The target is the small subunit of assimilatory nitrite reductase [NAD(P)H] from Bacillales.

Target sequence: MERTLSRVLIGNYSELPERLGKTVIIGDKEIAVFKLANGKIRAIENRCPHKGGVLAEGMVSGEHIFCPMHNWKINVNNGQAQAPDEGCVGTYQVEVKNNSVYVLV

Starting nanobody, numbered sequentially along the chain: QVQLVESGGSLVQPGGSLRLSCAASGRTFSLNAMGWFRQAPGKEREFVAAISLKTGRTNYADSAKGRFTLSRDNTKNTVYLQMNSLKPDDTAVYYCAALPYYVETKSSSLYDYWGQGTQVTVSS

In silico complex, binder last:
């Protein structure tokens, strides 16, 4: 059974700052959106699996985010916490089309 | 379908305070963010502050941080911008805007609904 995803415009690609997370709230979903140094856009659940730290406010390094509360290292490509930590956050598809950035929800 | 009405704009002296209100009416169940933009004569409209109606999360422009506080009253479908330590540079028409989701952005182009504006003048 296929679920239809909605495309939600969150801004222009050229206007997004590198290495700064942005919080997006769509319905009951709280999402952290990042523009990485390599230009890729990634979107993950905004709350760290440990104690719910706001991941959009964490430090961006390479393809990882460090949770601001206890410095858990989260891979933004797959949402996985890096050893020795355990847990994951959900990920969201991102589309960039004609300088517009969309999150699929 | 949604109407936004601002109030509270006035003439005040530098250092003074004002509280702006924006009341939403119509199909307000579809709104999940409200915010404020301002436009001074001869300048582009600029972001001031926004709040998630669902979570209460706020974000502020650098020029507003520490001086302005955005709050909500969901029972009245109203948001408030408390403006303290006003400066002549704050003189502008202040516009309320609304969106069905919350995004931390300075871009006015994402906002679907707009009020008519309320004039704030800071002058001795």

All structures and changes in binding described here are computed predictions, not measurements.

Round 1. What does Y101K, in the nanobody's CDR3, do to the starting design?

Result: It is predicted to be strongly deleterious. Y101 rests against the target's V8, L9 and I26 and hydrogen-bonds to the L9 backbone. The lysine variant cannot be placed reliably, plausibly because a flexible, charged side chain suits this hydrophobic patch poorly.

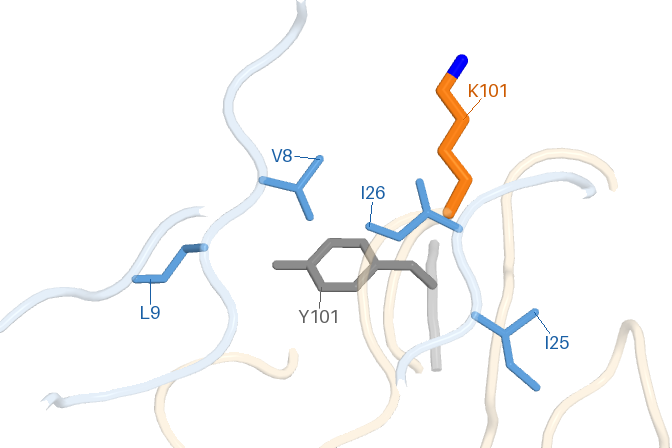
Y101K overlaid on the earlier pose near V8, L9, I25 and I26, with the old side chain gray, the new orange and target residues blue. In every panel, a dashed line is a polar contact in that particular model; the description keeps to bonds found in a majority of the models.

Round 2. How does K106P, in CDR3, compare with the starting design?

Result: The modelled interface improves, and this becomes the running best. K106 has no stable contact, and proline only grazes the target's E15. Proline restricts backbone motion, so it may help by steadying the loop.

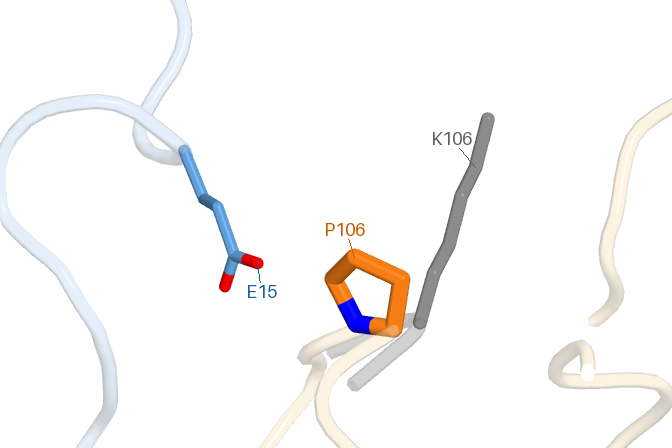
K106P beside the target's E15.

Round 3. What follows from R57Y, in CDR2?

Result: The modelled interface deteriorates sharply. The binder's R57 hydrogen-bonds to the target's T23 and forms a salt bridge with the target's E57. Tyrosine lies against T23 and I25 but makes neither polar link, which probably explains the cost. Elsewhere, binder K54 loses target G27, and binder L110 loses target G11.

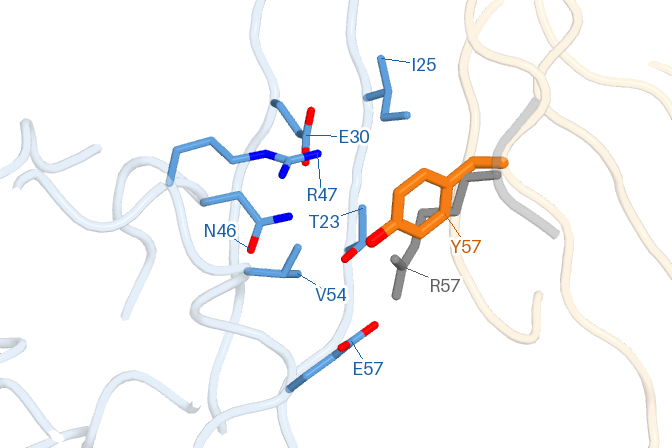
R57Y with target residues including T23, I25 and E57.

Round 4. What is the effect of N32G, in CDR1?

Result: The mutation is predicted to be beneficial and joins K106P in the running best. Neither asparagine nor glycine touches the target consistently, so contacts do not explain the gain.

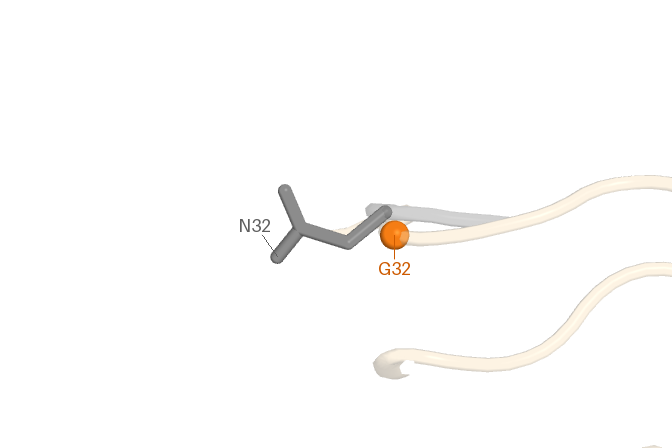
N32G, with no target residue near enough to draw.

Round 5. How does the design respond to E104K, in CDR3?

Result: A large loss of binding is predicted. E104 lies against the target's K22 and T23 and hydrogen-bonds to the T23 backbone. With lysine, no dependable binding arrangement emerges. Placing a positive charge beside K22 may contribute.

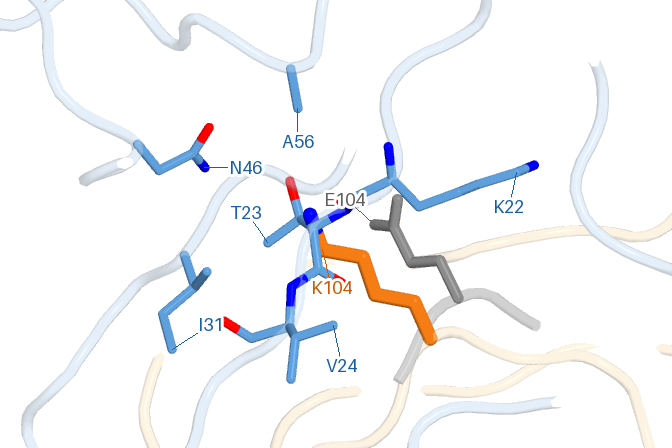
E104K overlaid on the earlier pose, with target residues including K22, T23 and V24.

Round 6. What happens when S52G and R57Y are combined in CDR2?

Result: The pair is predicted to be highly deleterious. Binder S52 only brushes target I25, whereas R57 supplies the links to target T23 and E57. The variant has no reliable placement. R57Y is costly alone, so S52G evidently offers no rescue, though its own effect is unknown.

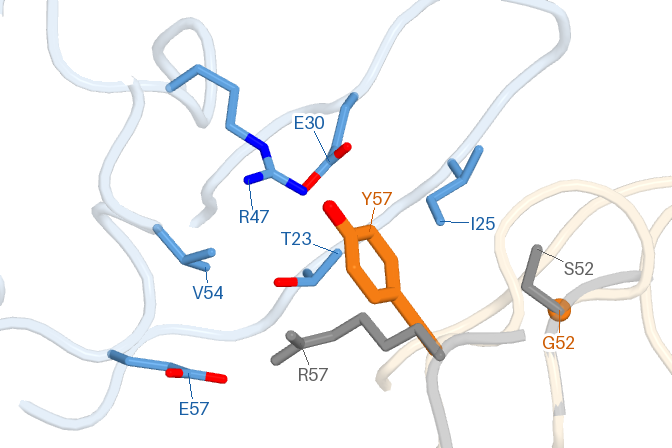
S52G and R57Y overlaid on the earlier pose, near target T23, I25 and E57.

Round 7. How does E104Y, in CDR3, fare?

Result: The modelled interface deteriorates severely. Glutamate's contacts with target K22 and T23 give way to an uncertain placement. Tyrosine is uncharged, so repulsion cannot explain both substitutions here. Glutamate's shape and negative charge together probably suit the site.

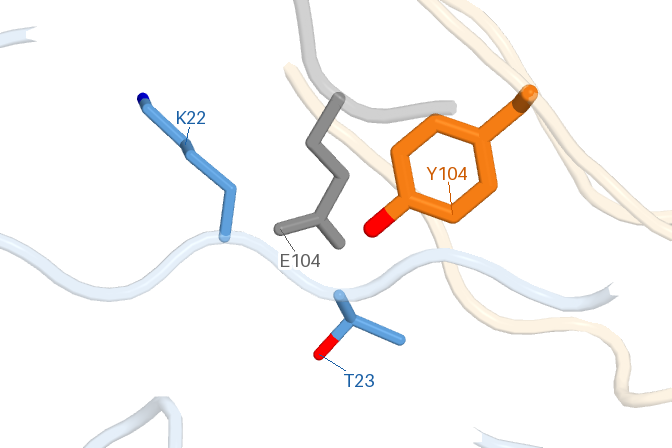
E104Y overlaid on the earlier pose beside target K22 and T23.

Round 8. What do F29S, in CDR1, and T105M, in CDR3, do together?

Result: They are predicted to be beneficial, and both enter the running best. Binder position 29 has no lasting contact before or after. T105 hydrogen-bonds to the target's I10 backbone and touches G11, while methionine instead reaches E15, L16 and K22. Binder E104 loses its K22 contact. Methionine's long nonpolar chain may cover this surface better, but neither mutation is tested alone.

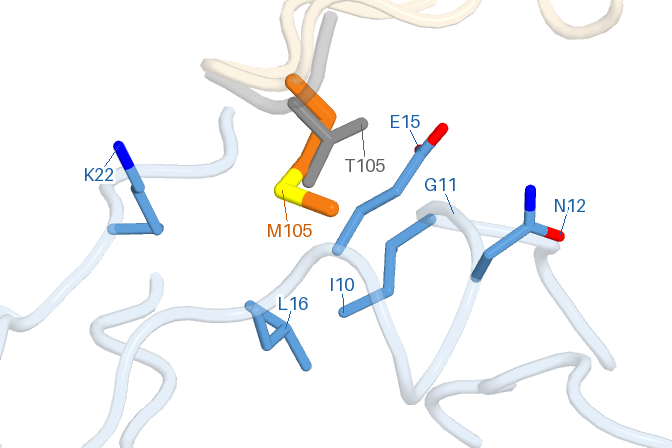
T105M among target I10, G11, N12, E15, L16 and K22.

Round 9. What comes of pairing R57L, in CDR2, with P106S, in CDR3?

Result: Predicted binding falls steeply, and the variant finds no convincing position on the target. Leucine cannot reproduce arginine's polar links to target T23 and E57, and serine removes the proline that grazes E15. Either or both could be responsible.

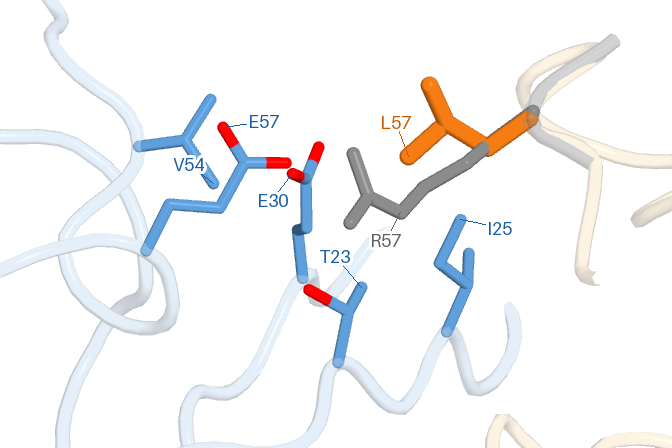
R57L overlaid on the earlier pose, near target T23, I25 and E57.

Round 10. How do S29F, in CDR1, and Y102W, in CDR3, affect the running best?

Result: The modelled interface deteriorates greatly. The restored F29 makes no persistent contact. Like tyrosine, W102 touches target I25 and pairs with it backbone to backbone, and it also reaches T23. Binder E104 regains target K22, while binder L110 loses target G11. These small shifts do not explain the drop or show which mutation causes it.

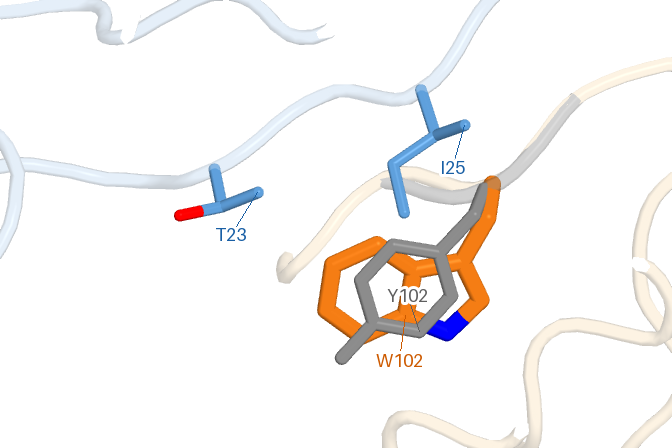
Y102W beside target T23 and I25.

Round 11. What does M105F, in CDR3, change?

Result: It is predicted to be neutral, and the running best keeps methionine. Phenylalanine retains target L16 and K22 and exchanges E15 for I10 and G11. Binder E104 picks up K22, and P106 settles against E15. The site appears to accept either large hydrophobic side chain.

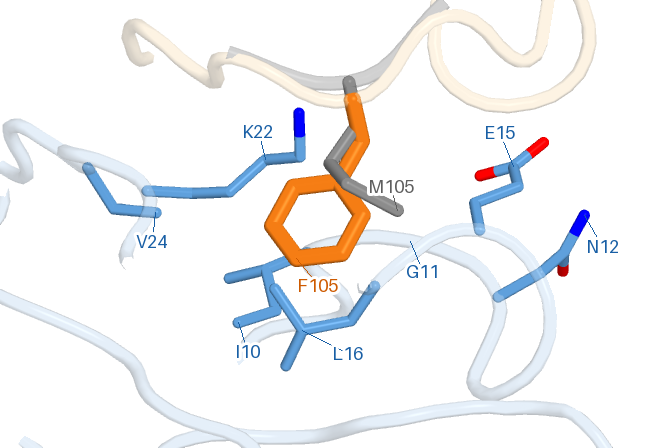
M105F with target residues including I10, G11, L16 and K22.

Round 12. What is the outcome of R57W, in CDR2, with Y102R, in CDR3?

Result: The combination is predicted to be strongly deleterious, with no trustworthy bound arrangement. Tryptophan cannot form the salt bridge to target E57, and arginine puts a charge where Y102 rests on the target's hydrophobic I25. Both are plausible causes, and this round cannot separate them.

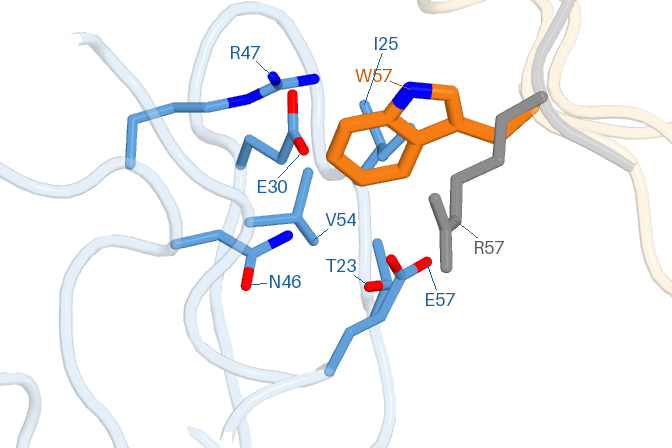
R57W overlaid on the earlier pose, with target residues including T23, I25 and E57.

Round 13. How does Y101M, in CDR3, compare with the running best?

Result: The modelled interface deteriorates. Methionine keeps target V8 and I26 but loses both the packing and the hydrogen bond with L9. Binder K54 gains a hydrogen bond to the target's G27 backbone, and M105 trades K22 for G11. Hydrophobicity alone seems to replace only part of what tyrosine offers.

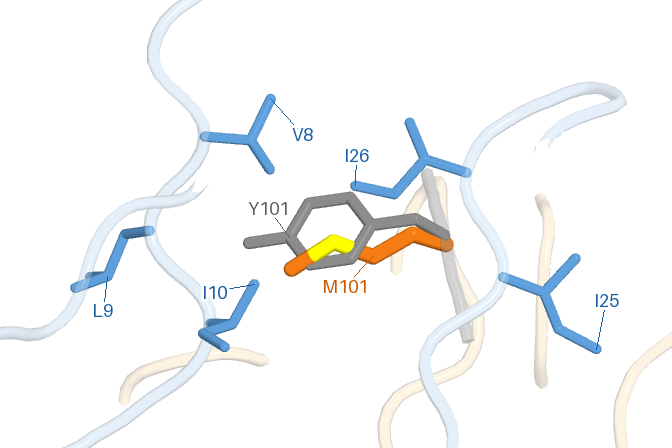
Y101M near target V8, L9, I10, I25 and I26.

Round 14. What does Y101K do when made in the current running best?

Result: Again it is predicted to be severely deleterious. Tyrosine's hold on target V8, L9 and I26 is replaced by no credible placement. The mutations accumulated since round 1 do not appear to make lysine tolerable here.

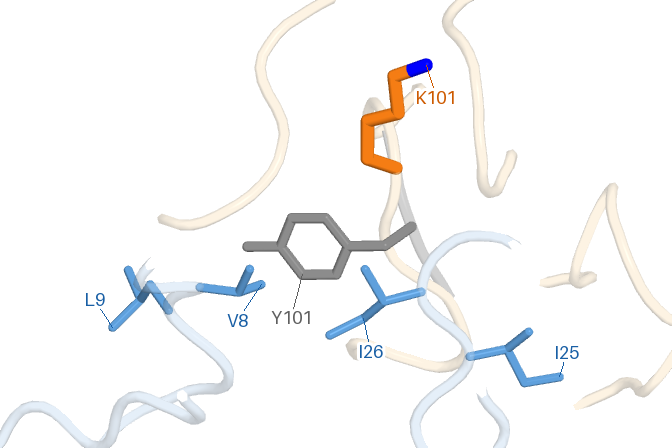
Y101K overlaid on the earlier pose near target V8, L9, I25 and I26.

Round 15. What happens with Y101L, in CDR3?

Result: There is a large deterioration in the modelled interface. Leucine leaves target V8, L9 and I26 and only skims I10, L16, T23 and V24, while binder M105 loses target E15. A shorter side chain with no hydroxyl probably cannot anchor the loop as tyrosine does.

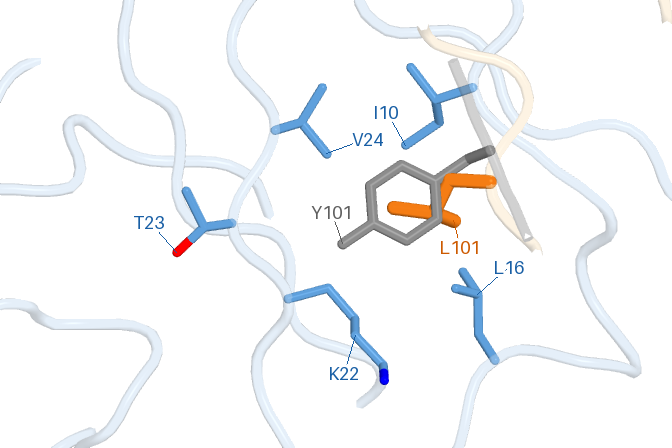
Y101L near target I10, L16, K22, T23 and V24, with the old binder overlaid on the new pose.

Round 16. What is the effect of M105V, in CDR3?

Result: Valine is predicted to be deleterious. Methionine sits against target E15, L16 and K22, whereas valine makes only glancing contact with these and with I10 and G11. Together with the phenylalanine result, this suggests that the position needs reach as well as hydrophobicity.

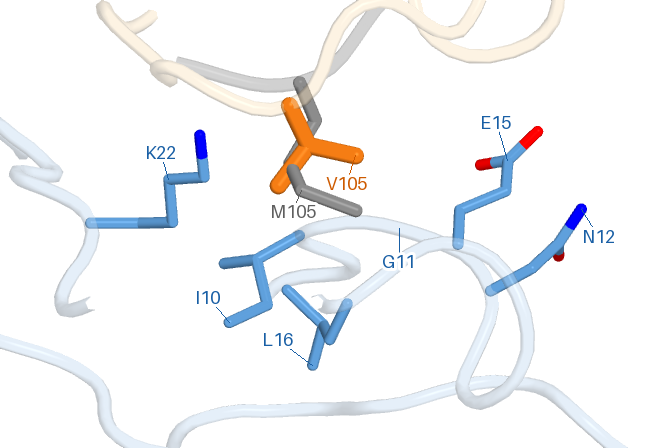
M105V among target I10, G11, N12, E15, L16 and K22.

Round 17. How does the design respond to S107T, in CDR3?

Result: The prediction is essentially neutral, so serine stays. S107 lightly touches target N12 and E15, and threonine hydrogen-bonds to E15. Target K22 meanwhile switches from binder M105 to E104, and M105 gains G11. An added hydrogen bond need not help, perhaps because water satisfies the same groups equally well.

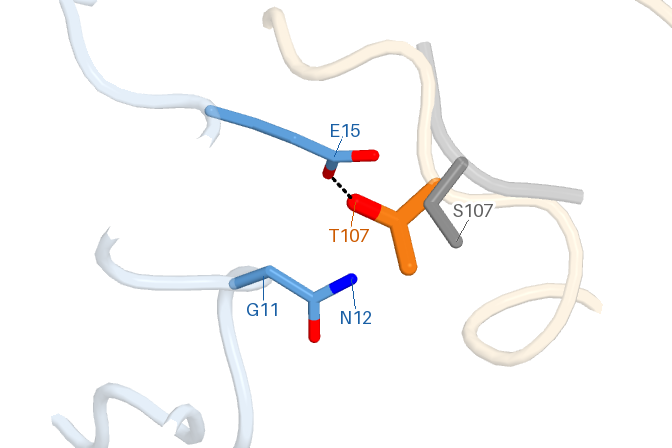
S107T near target G11, N12 and E15.

Round 18. What does Y102W, in CDR3, do on its own?

Result: The modelled interface deteriorates heavily, so this mutation is sufficient to account for round 10. Tryptophan keeps tyrosine's packing and backbone hydrogen bond with target I25 and adds T23. Binder E104 gains K22 but stops packing against T23, and L110 loses G11. The larger ring may nudge the loop out of place, though the contacts alone do not explain so large a loss.

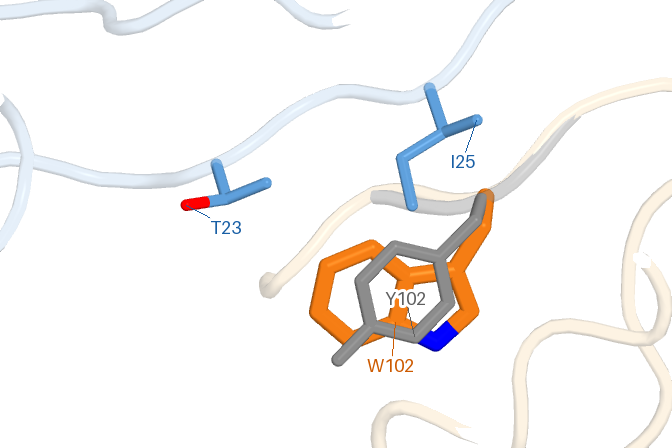
Y102W next to target T23 and I25.

The best design overall comes from round 8. It carries F29S, N32G, T105M and K106P, has a confidently modelled interface, and is predicted to bind far better than the start.

Final sequence: QVQLVESGGSLVQPGGSLRLSCAASGRTSSLGAMGWFRQAPGKEREFVAAISLKTGRTNYADSAKGRFTLSRDNTKNTVYLQMNSLKPDDTAVYYCAALPYYVEMPSSSLYDYWGQGTQVTVSS

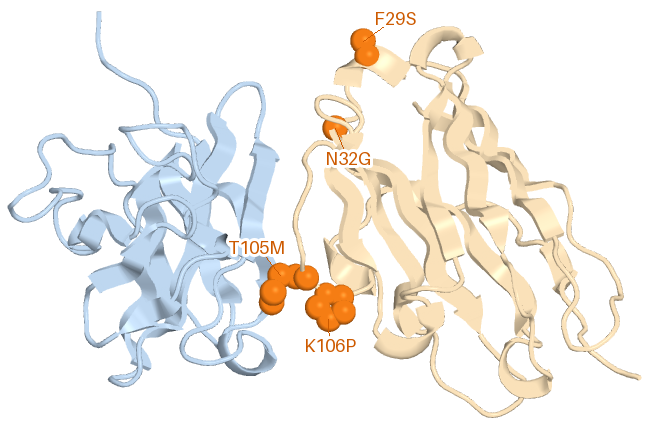
The final complex, with the target pale blue, the binder pale orange and side chains that differ from the start as orange spheres.

Against this target, the predictions favor a CDR3 that pairs its backbone with the target's strand at T23 and I25, through binder E104 and Y102, and covers the neighboring hydrophobic surface. Binder position 101 prefers tyrosine, which both covers target V8, L9 and I26 and hydrogen-bonds to L9. Position 102 prefers tyrosine to tryptophan, and 104 prefers glutamate to lysine or tyrosine. Position 105 suits a large hydrophobic side chain, methionine or phenylalanine, against target L16 and K22, with proline following at 106. In CDR2, arginine at 57 is favored, probably for its links to target T23 and E57. Binder K54, T55, V103 and L110 also line the interface but are untested, and G32 helps without steady contact.

The predictions argue against lysine or aliphatic replacements at 101, extra bulk at 102, a short side chain at 105, and giving up the salt bridge at 57.